Engineer: The target is ribonuclease P protein component 4 from a Candidatus Lokiarchaeota archaeon: MTRGKKRIWKNIKDRASNQIDSYFDEIDKIYQKDMNLANRYLAICRNIGMRCKVRIPRNKKILICNNCKKLLIPGKTARVRVRHNKRTHVTITCLNCKNFKRYYVEKKQGSK

The starting nanobody, numbered sequentially, is: EVQLVESGGGLVQAGGSLRLSCVASGIDISYNVLAWYRQPPGNERDWVATIWGEGAYYADSVKGRFTVSRDNAKNTLYLQMNSLEPEDTATYYCWDNQSIIWGQGTLVTVSS

Predicted complex (target, then binder):
């Protein structure tokens, strides 16, 4: 039997996840015309995640600067580089605050 | 399992045109940030173009000559390359913010 508190908490987290997805759907429509509004929506998503204990998925989290918390768009607000020295990694640099982060990726099969 | 498969590369004369395709499987690309990169022989992988929502952005070296697009129904990202120059010779890779993996790439060789 699921306790009532566990079911209520699951419903809160499911709603929060759906709200985060919905805000990101709006961000992809508005960021070209109003980057400030897009960043305000991004801040709302972060607050929802913190309040409801819901992790923002990695595919969305990679679009958020770890320092200034602004939206990272390759070629617009972020610079993305690939390095192959020892371990292949992607470096994403925020053009607003110059903070960067490395993401280590699996090697692609059959790549040269 | 997520895969990105590039195709459409080949040998083309300078001034010619080529259309690259990147077919995704295991993910739905409809709302992803999608990008093309290229790696010239003996060089690092460089950013070429990004598409997200209705926004498309290009490296200065390809602006006006290349067009990025997607077909969500076919789960496919495209790169239309016009007015090709020998400096465009490279292996071309697609990228998305969700998988962060790279396919095998597709080789484009532009001869003078």

Where does it sit?

Analyst: Across target helices bearing Asp28, Tyr31 and Ile62, the Ile73 to Lys76 loop, and strands carrying Val80, Val82 and Val90. Its CDR loops and framework both make contact. All structures and binding changes here are computed, and no measurement confirms them.

Engineer: The first step is T50F, G55S and I100L. Binder Thr50 hydrogen-bonds to the backbone of target Pro74, Gly55 grazes target Tyr31 and Gln32, and Ile100 rests on target Ile62. The predicted consequence?

Analyst: Decline, and a large one. No reliable pose emerges. Phenylalanine cannot make threonine's hydrogen bond, but any of the substitutions could be responsible.

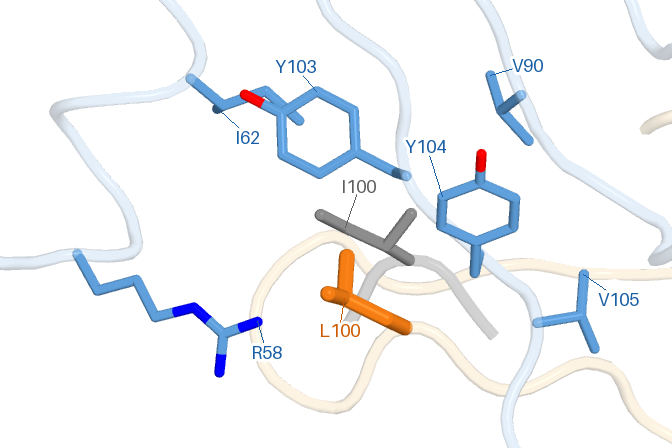
I100L near target Ile62 and Tyr103, with the old side chain gray, the new orange and target residues blue. Only one of the repeated predictions is pictured each time, with dashes for its possible hydrogen bonds; the discussion ignores those that don't recur across predictions.

Engineer: After T50V and I100N, at those same Pro74 and Ile62 contacts, how well does it bind?

Analyst: Much less well than the parent, by prediction, and its placement is uncertain. Valine keeps threonine's shape without the hydroxyl, while asparagine brings a polar group to a greasy spot. Either could hurt.

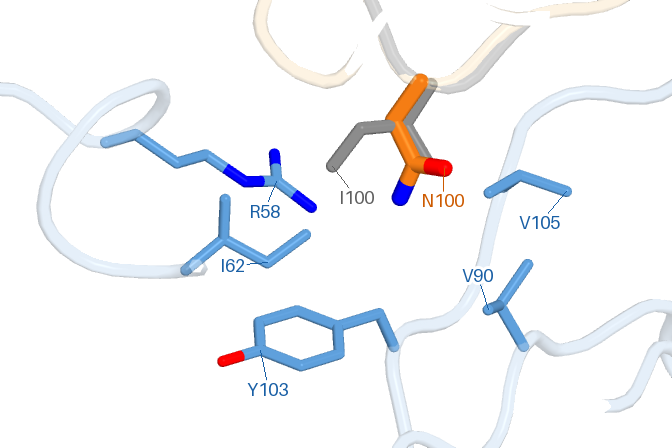
I100N laid onto the parent's pose, near target Ile62 and Tyr103.

Engineer: Now V33Y and Y57T. Binder Val33 touches target Leu63 and Pro74, and Tyr57 lies against target Tyr31 and Lys76. Gain, loss or wash?

Analyst: A predicted loss. Tyr33 keeps valine's partners. Thr57 hydrogen-bonds to the Pro74 backbone but leaves target Tyr31, and binder Thr50 loses its own bond to Pro74. Giving up the aromatic contact may be costly.

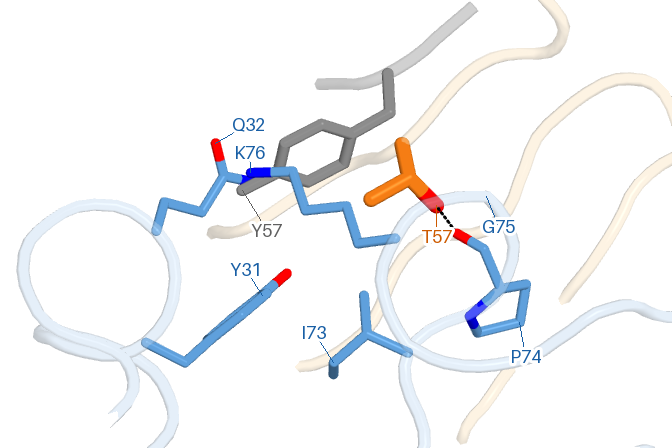
Y57T near target Tyr31, Pro74 and Lys76.

Engineer: Y57F changes that same tyrosine, alongside I101Y, where the isoleucine has no steady partner. Does this sacrifice strength?

Analyst: No, predicted strength improves, and this becomes the parent. Phe57 keeps target Tyr31 and Lys76 and adds Ile73, while Tyr101 reaches target Val105. Both add hydrophobic contact, so they may share the credit.

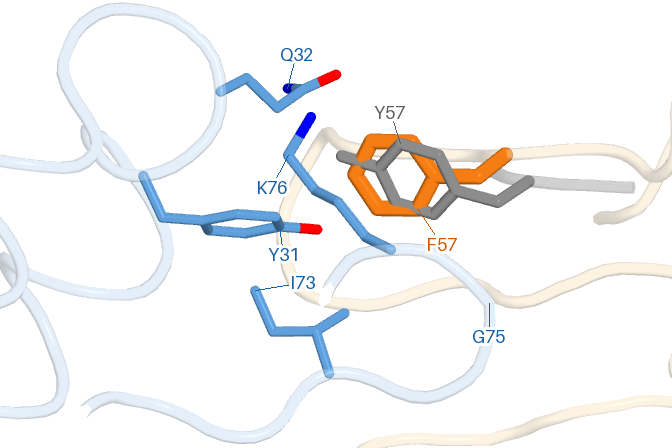
Y57F among target Tyr31, Ile73 and Lys76.

Engineer: Next come W52R, G53N and G55T. Binder Trp52 nestles against target Ile27, Asp28, Tyr31, Leu71 and Ile73, and the glycines skim the helix beside it. Is this a stronger binder?

Analyst: No, it is predicted to be far weaker, with no dependable pose. Arginine probably suits that largely nonpolar patch poorly, and replacing the glycines may strain the loop.

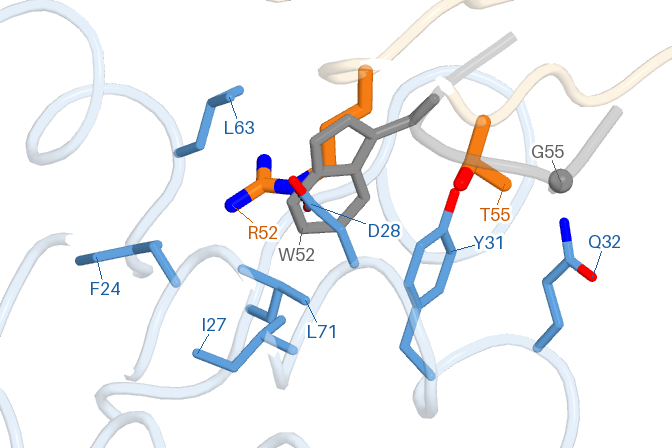
W52R and G55T near target Ile27, Asp28, Tyr31 and Gln32.

Engineer: Take G55R, I100L and Y101A. Gly55 sits near target Gln32, Ile100 now touches target Ile62 and Tyr103, and Tyr101 meets Val105. Less or more avid than the parent?

Analyst: Far less avid in the prediction, which cannot place it convincingly. As in the first step, Gly55 and Ile100 change together, so their effects stay entangled.

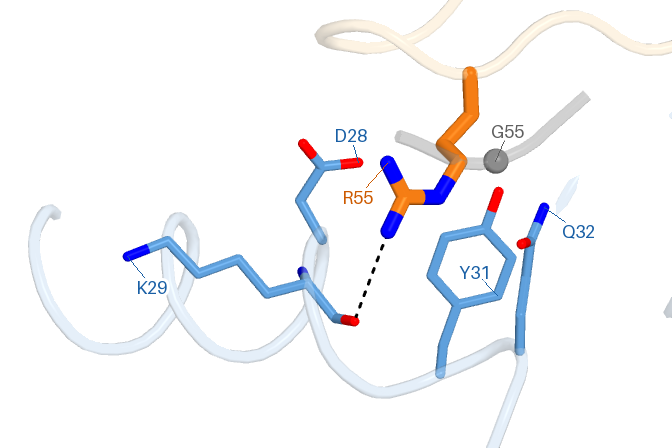
G55R near target Asp28, Lys29, Tyr31 and Gln32.

Engineer: What is the forecast for I100V and Y101R, at those same CDR3 contacts?

Analyst: Decline. Val100 only brushes target Tyr103 and its neighbors, Arg101 hardly reaches Val105, and binder Glu44 loses its salt bridge to target Arg83. Valine is probably too short to fill isoleucine's place.

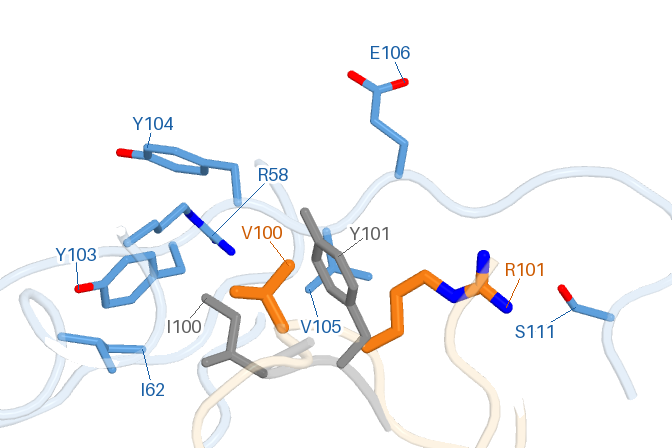
I100V and Y101R near target Ile62, Tyr103 and Val105.

Engineer: Then G53E, Q98G and Y101T. Gly53 grazes target Asp28, Gln98 leans on target Asn59, and Tyr101 on Val105. How does binding fare?

Analyst: It is expected to be much poorer. Glu53 lands near target Asp25 and Asp28, and binder Glu54 also approaches Asp28, so repulsion between acids is plausible. Gly98 and Thr101 touch little.

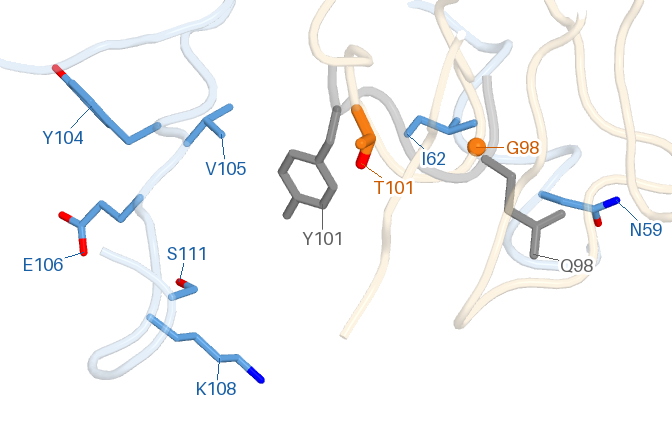
Q98G and Y101T near target Asn59, Ile62 and Val105.

Engineer: Q98L and I100A alter the residues against target Asn59, Ile62 and Tyr103. Gain, loss or wash?

Analyst: A heavy predicted loss, without a trustworthy pose. Alanine removes most of Ile100's hydrophobic bulk, a likely cost, though Leu98 may contribute.

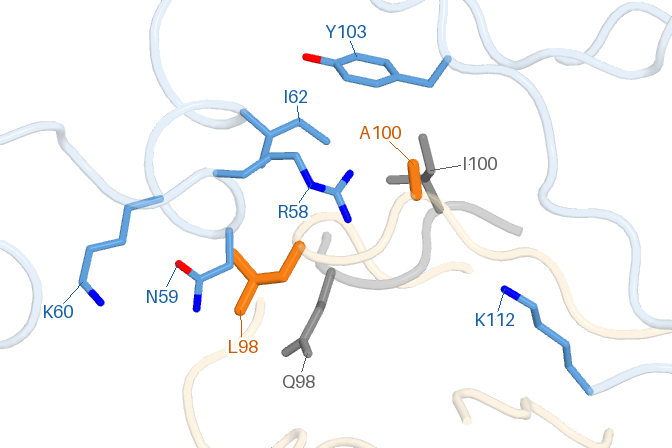
I100A and Q98L near target Asn59, Ile62 and Tyr103.

Engineer: Consider Y31K, V33R and A56H. The binder's own Tyr31 skims target Asp25, Val33 touches target Leu63 and Pro74, and Ala56 grazes Gln32. Is strength sacrificed?

Analyst: Yes, a great deal in the model. Arg33 forms a salt bridge with target Asp28, but Lys31 and His56 find no steady partner. The binder shifts, losing Thr50's hydrogen bond and Trp52's contact with target Ile27. The salt bridge apparently cannot repay that.

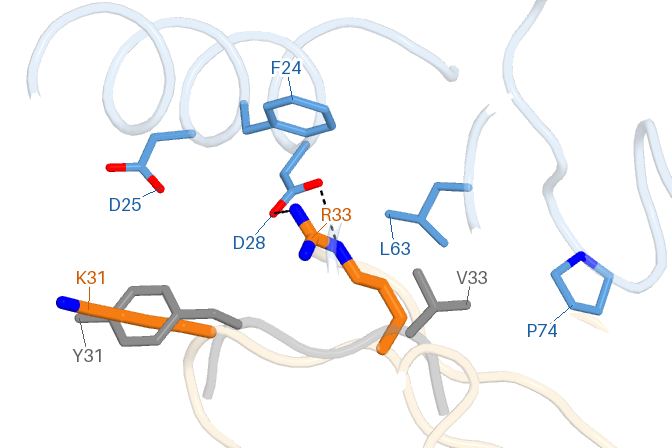
V33R and Y31K near target Asp25, Asp28 and Leu63.

Engineer: Now E54Y, A56P and Y101I. Glu54 lightly touches target Asp28 and Gln32, Ala56 is near Gln32, and Tyr101 rests on Val105. A stronger binder?

Analyst: Yes, predicted stronger, and it is the new parent. Tyr54 hydrogen-bonds to target Asp25 and lies along Asp28 and Lys29, while the backbones of binder residues 53 and 54 bond to Asp28. Pro56 and Ile101 touch little. Replacing an acid with a hydrogen-bonding ring suits this acidic stretch, though proline might also help by stiffening the loop.

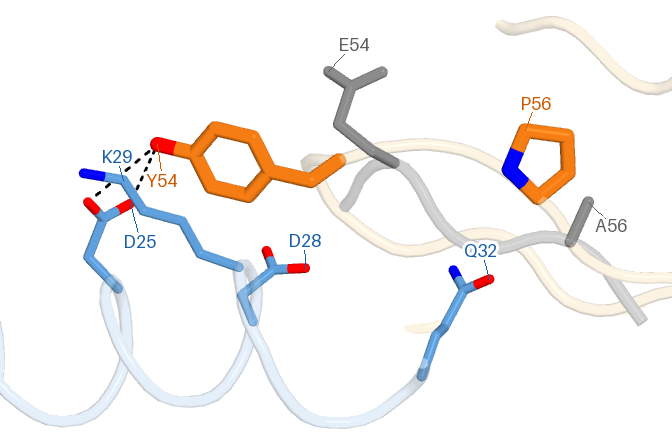
E54Y and A56P beside target Asp25, Asp28, Lys29 and Gln32.

Engineer: Y54L and F57M replace that tyrosine and the phenylalanine spanning target Tyr31, Gln32, Ile73, Gly75 and Lys76. Less or more avid?

Analyst: Much less, as modelled. Leu54 keeps the backbone bond but loses target Asp25, and Met57 loses Ile73 and Gly75. Hydrophobicity alone seems a poor replacement for these rings.

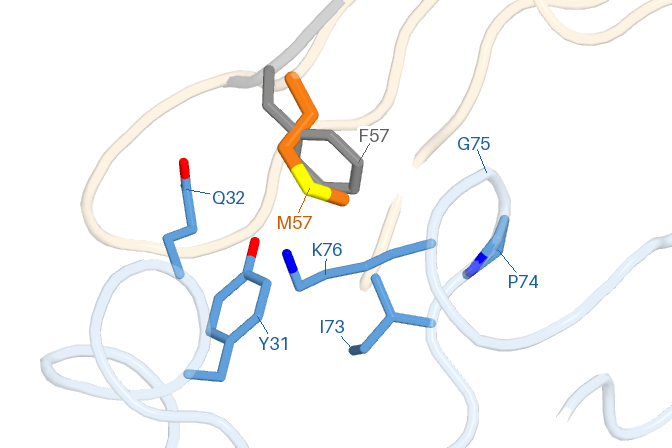
F57M near target Tyr31, Ile73 and Lys76.

Engineer: T50K and Y54S change the residues that hydrogen-bond to target Pro74 and Asp25. In a word?

Analyst: Decline, predicted to be steep, with no credible pose. Lysine may be too long for Thr50's place, and serine offers a hydroxyl without tyrosine's reach.

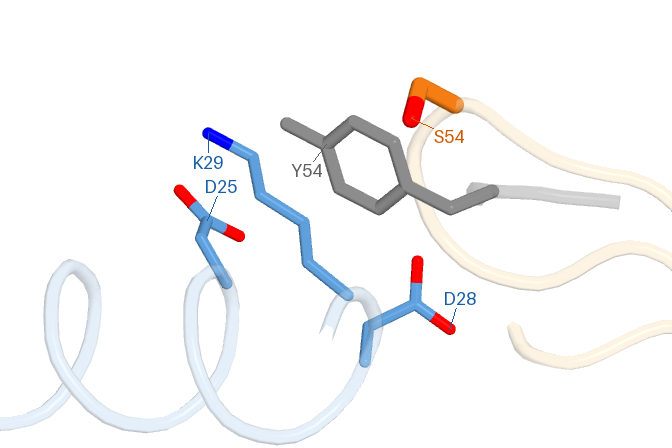
Y54S near target Asp25, Asp28 and Lys29.

Engineer: Next, A35W and W52R. Ala35 just reaches target Pro74, and Trp52 now contacts target Phe24, Ile27, Asp28, Tyr31, Leu63 and Ile73. How well does this bind?

Analyst: Probably far less well. Trp35 meets target Pro74, Val80 and Ile92, and Arg52 pairs with Asp28 but keeps only Leu63 of its nonpolar partners. The binder moves, and its Val33 and Thr50 lose their hold. Crowding and the lost ring could both matter.

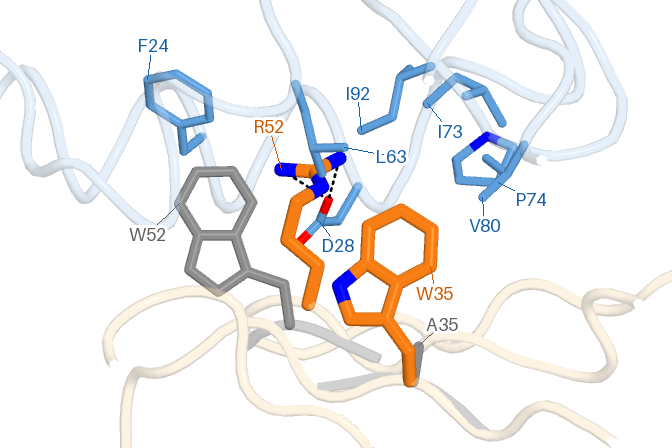
W52R and A35W near target Asp28, Pro74 and Val80, with the parent laid onto the new pose.

Engineer: T50Y comes with W95L. Thr50 bonds to target Pro74, and Trp95 covers target Pro74, Val80 and Ile92. Gain, loss or wash?

Analyst: A large computed loss, with the pose unresolved. Tyrosine may crowd the target loop, while leucine would cover less of the strands.

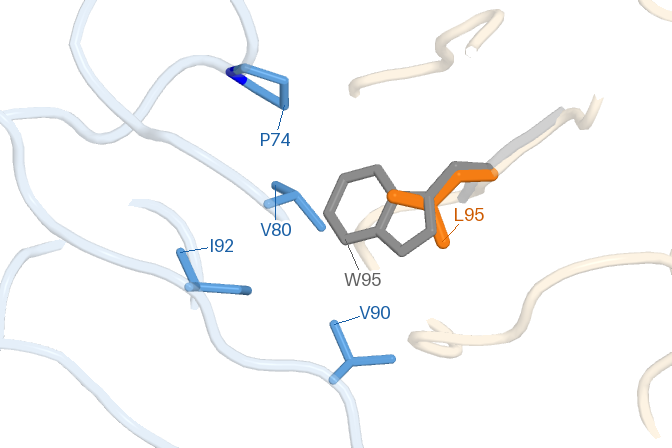
W95L laid onto the parent's pose, near target Pro74, Val80 and Ile92.

Engineer: Do T50L and G53K sacrifice strength? Thr50 holds target Pro74, and Gly53's backbone bonds to target Asp28.

Analyst: Yes, severely by prediction, and again no pose is reliable. Leucine lacks the hydroxyl, and lysine may not fit at 53 despite the acids nearby.

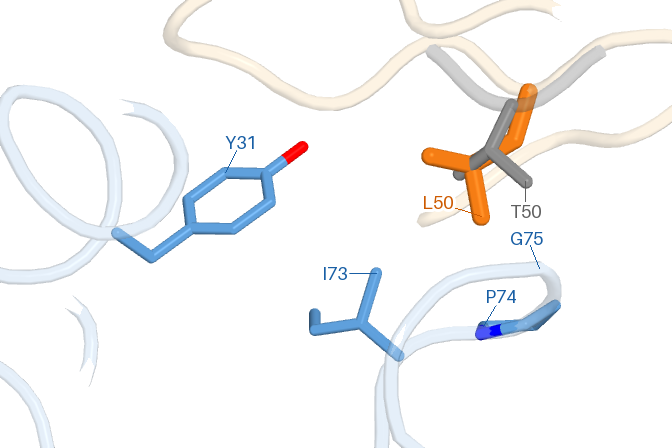
T50L laid onto the parent's pose, near target Ile73 and Pro74.

Engineer: Take A35V, W52Y and Y54K, replacing the alanine by target Pro74, the tryptophan on the nonpolar patch and the tyrosine on target Asp25. Stronger?

Analyst: No, far weaker in the model. Tyr52 retains only target Asp28 and Ile73, and neither Val35 nor Lys54 makes steady contact. The smaller ring seems insufficient, and a positive charge does not guarantee a salt bridge.

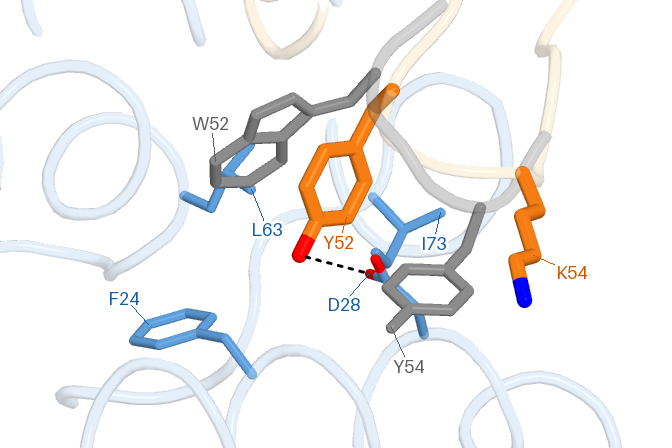
W52Y and Y54K near target Phe24, Asp28 and Ile73, with the parent laid onto the new pose.

Engineer: Now D28T and Q98G. The binder's Asp28 has no steady partner, while Gln98 touches target Asn59 and bonds through its backbone to Arg58. Less or more avid?

Analyst: More avid, by prediction, so both carry forward. Thr28 remains without a partner, and Gly98 only brushes the target. Binder Trp95 trades target Pro74 and Ile92 for Val90, and Asn97 moves from Asn59 to Pro74. These contacts do not explain the gain. Q98G also appears in an earlier, much poorer variant, so its effect alone is unknown.

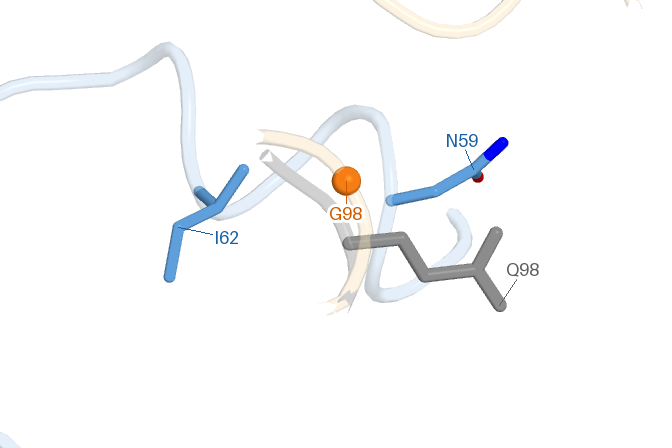
Q98G near target Asn59 and Ile62.

Engineer: Which design is best overall?

Analyst: That last one, carrying D28T, E54Y, A56P, Y57F and Q98G, with position 101 back to isoleucine. Its modelled interface is confident, and it is predicted to bind far better than the start: EVQLVESGGGLVQAGGSLRLSCVASGITISYNVLAWYRQPPGNERDWVATIWGYGPFYADSVKGRFTVSRDNAKNTLYLQMNSLEPEDTATYYCWDNGSIIWGQGTLVTVSS

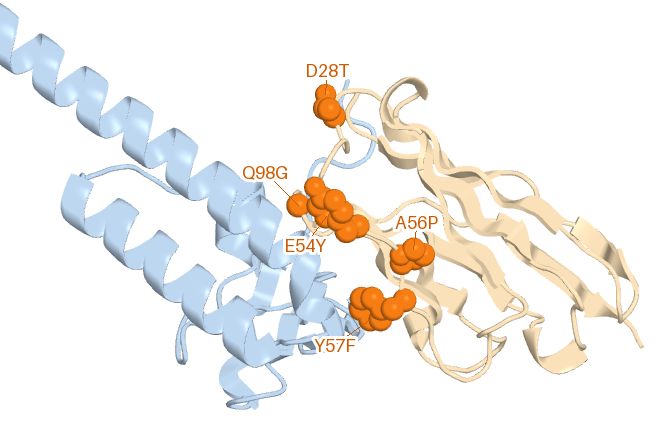
The final complex, with the target pale blue, the binder pale orange and side chains that differ from the start as orange spheres.

Engineer: What does this target want from a binder?

Analyst: The predictions favor an aromatic CDR2: Trp52 on the patch around target Phe24, Ile27 and Leu63, Tyr54 reaching target Asp25, and Phe57 between target Tyr31 and the Ile73 loop. They favor small, polar Thr50 against the Pro74 backbone, and glycines at 53 and 55, whose backbones bond to target Asp28 and Gln32. Hydrophobic residues complete the interface: binder Val33 on target Leu63 and Pro74, Ile100 on Ile62 and Tyr103, and Trp95 and Trp102 on the strand valines.

They disfavor acids facing target Asp25 and Asp28, trading hydrophobic packing for a salt bridge, and shrinking the aromatic anchors. Every variant replacing Thr50, Trp52, Gly53, Gly55 or Ile100 is predicted to bind less well, though substitutions always come in groups, so each position's role remains an inference.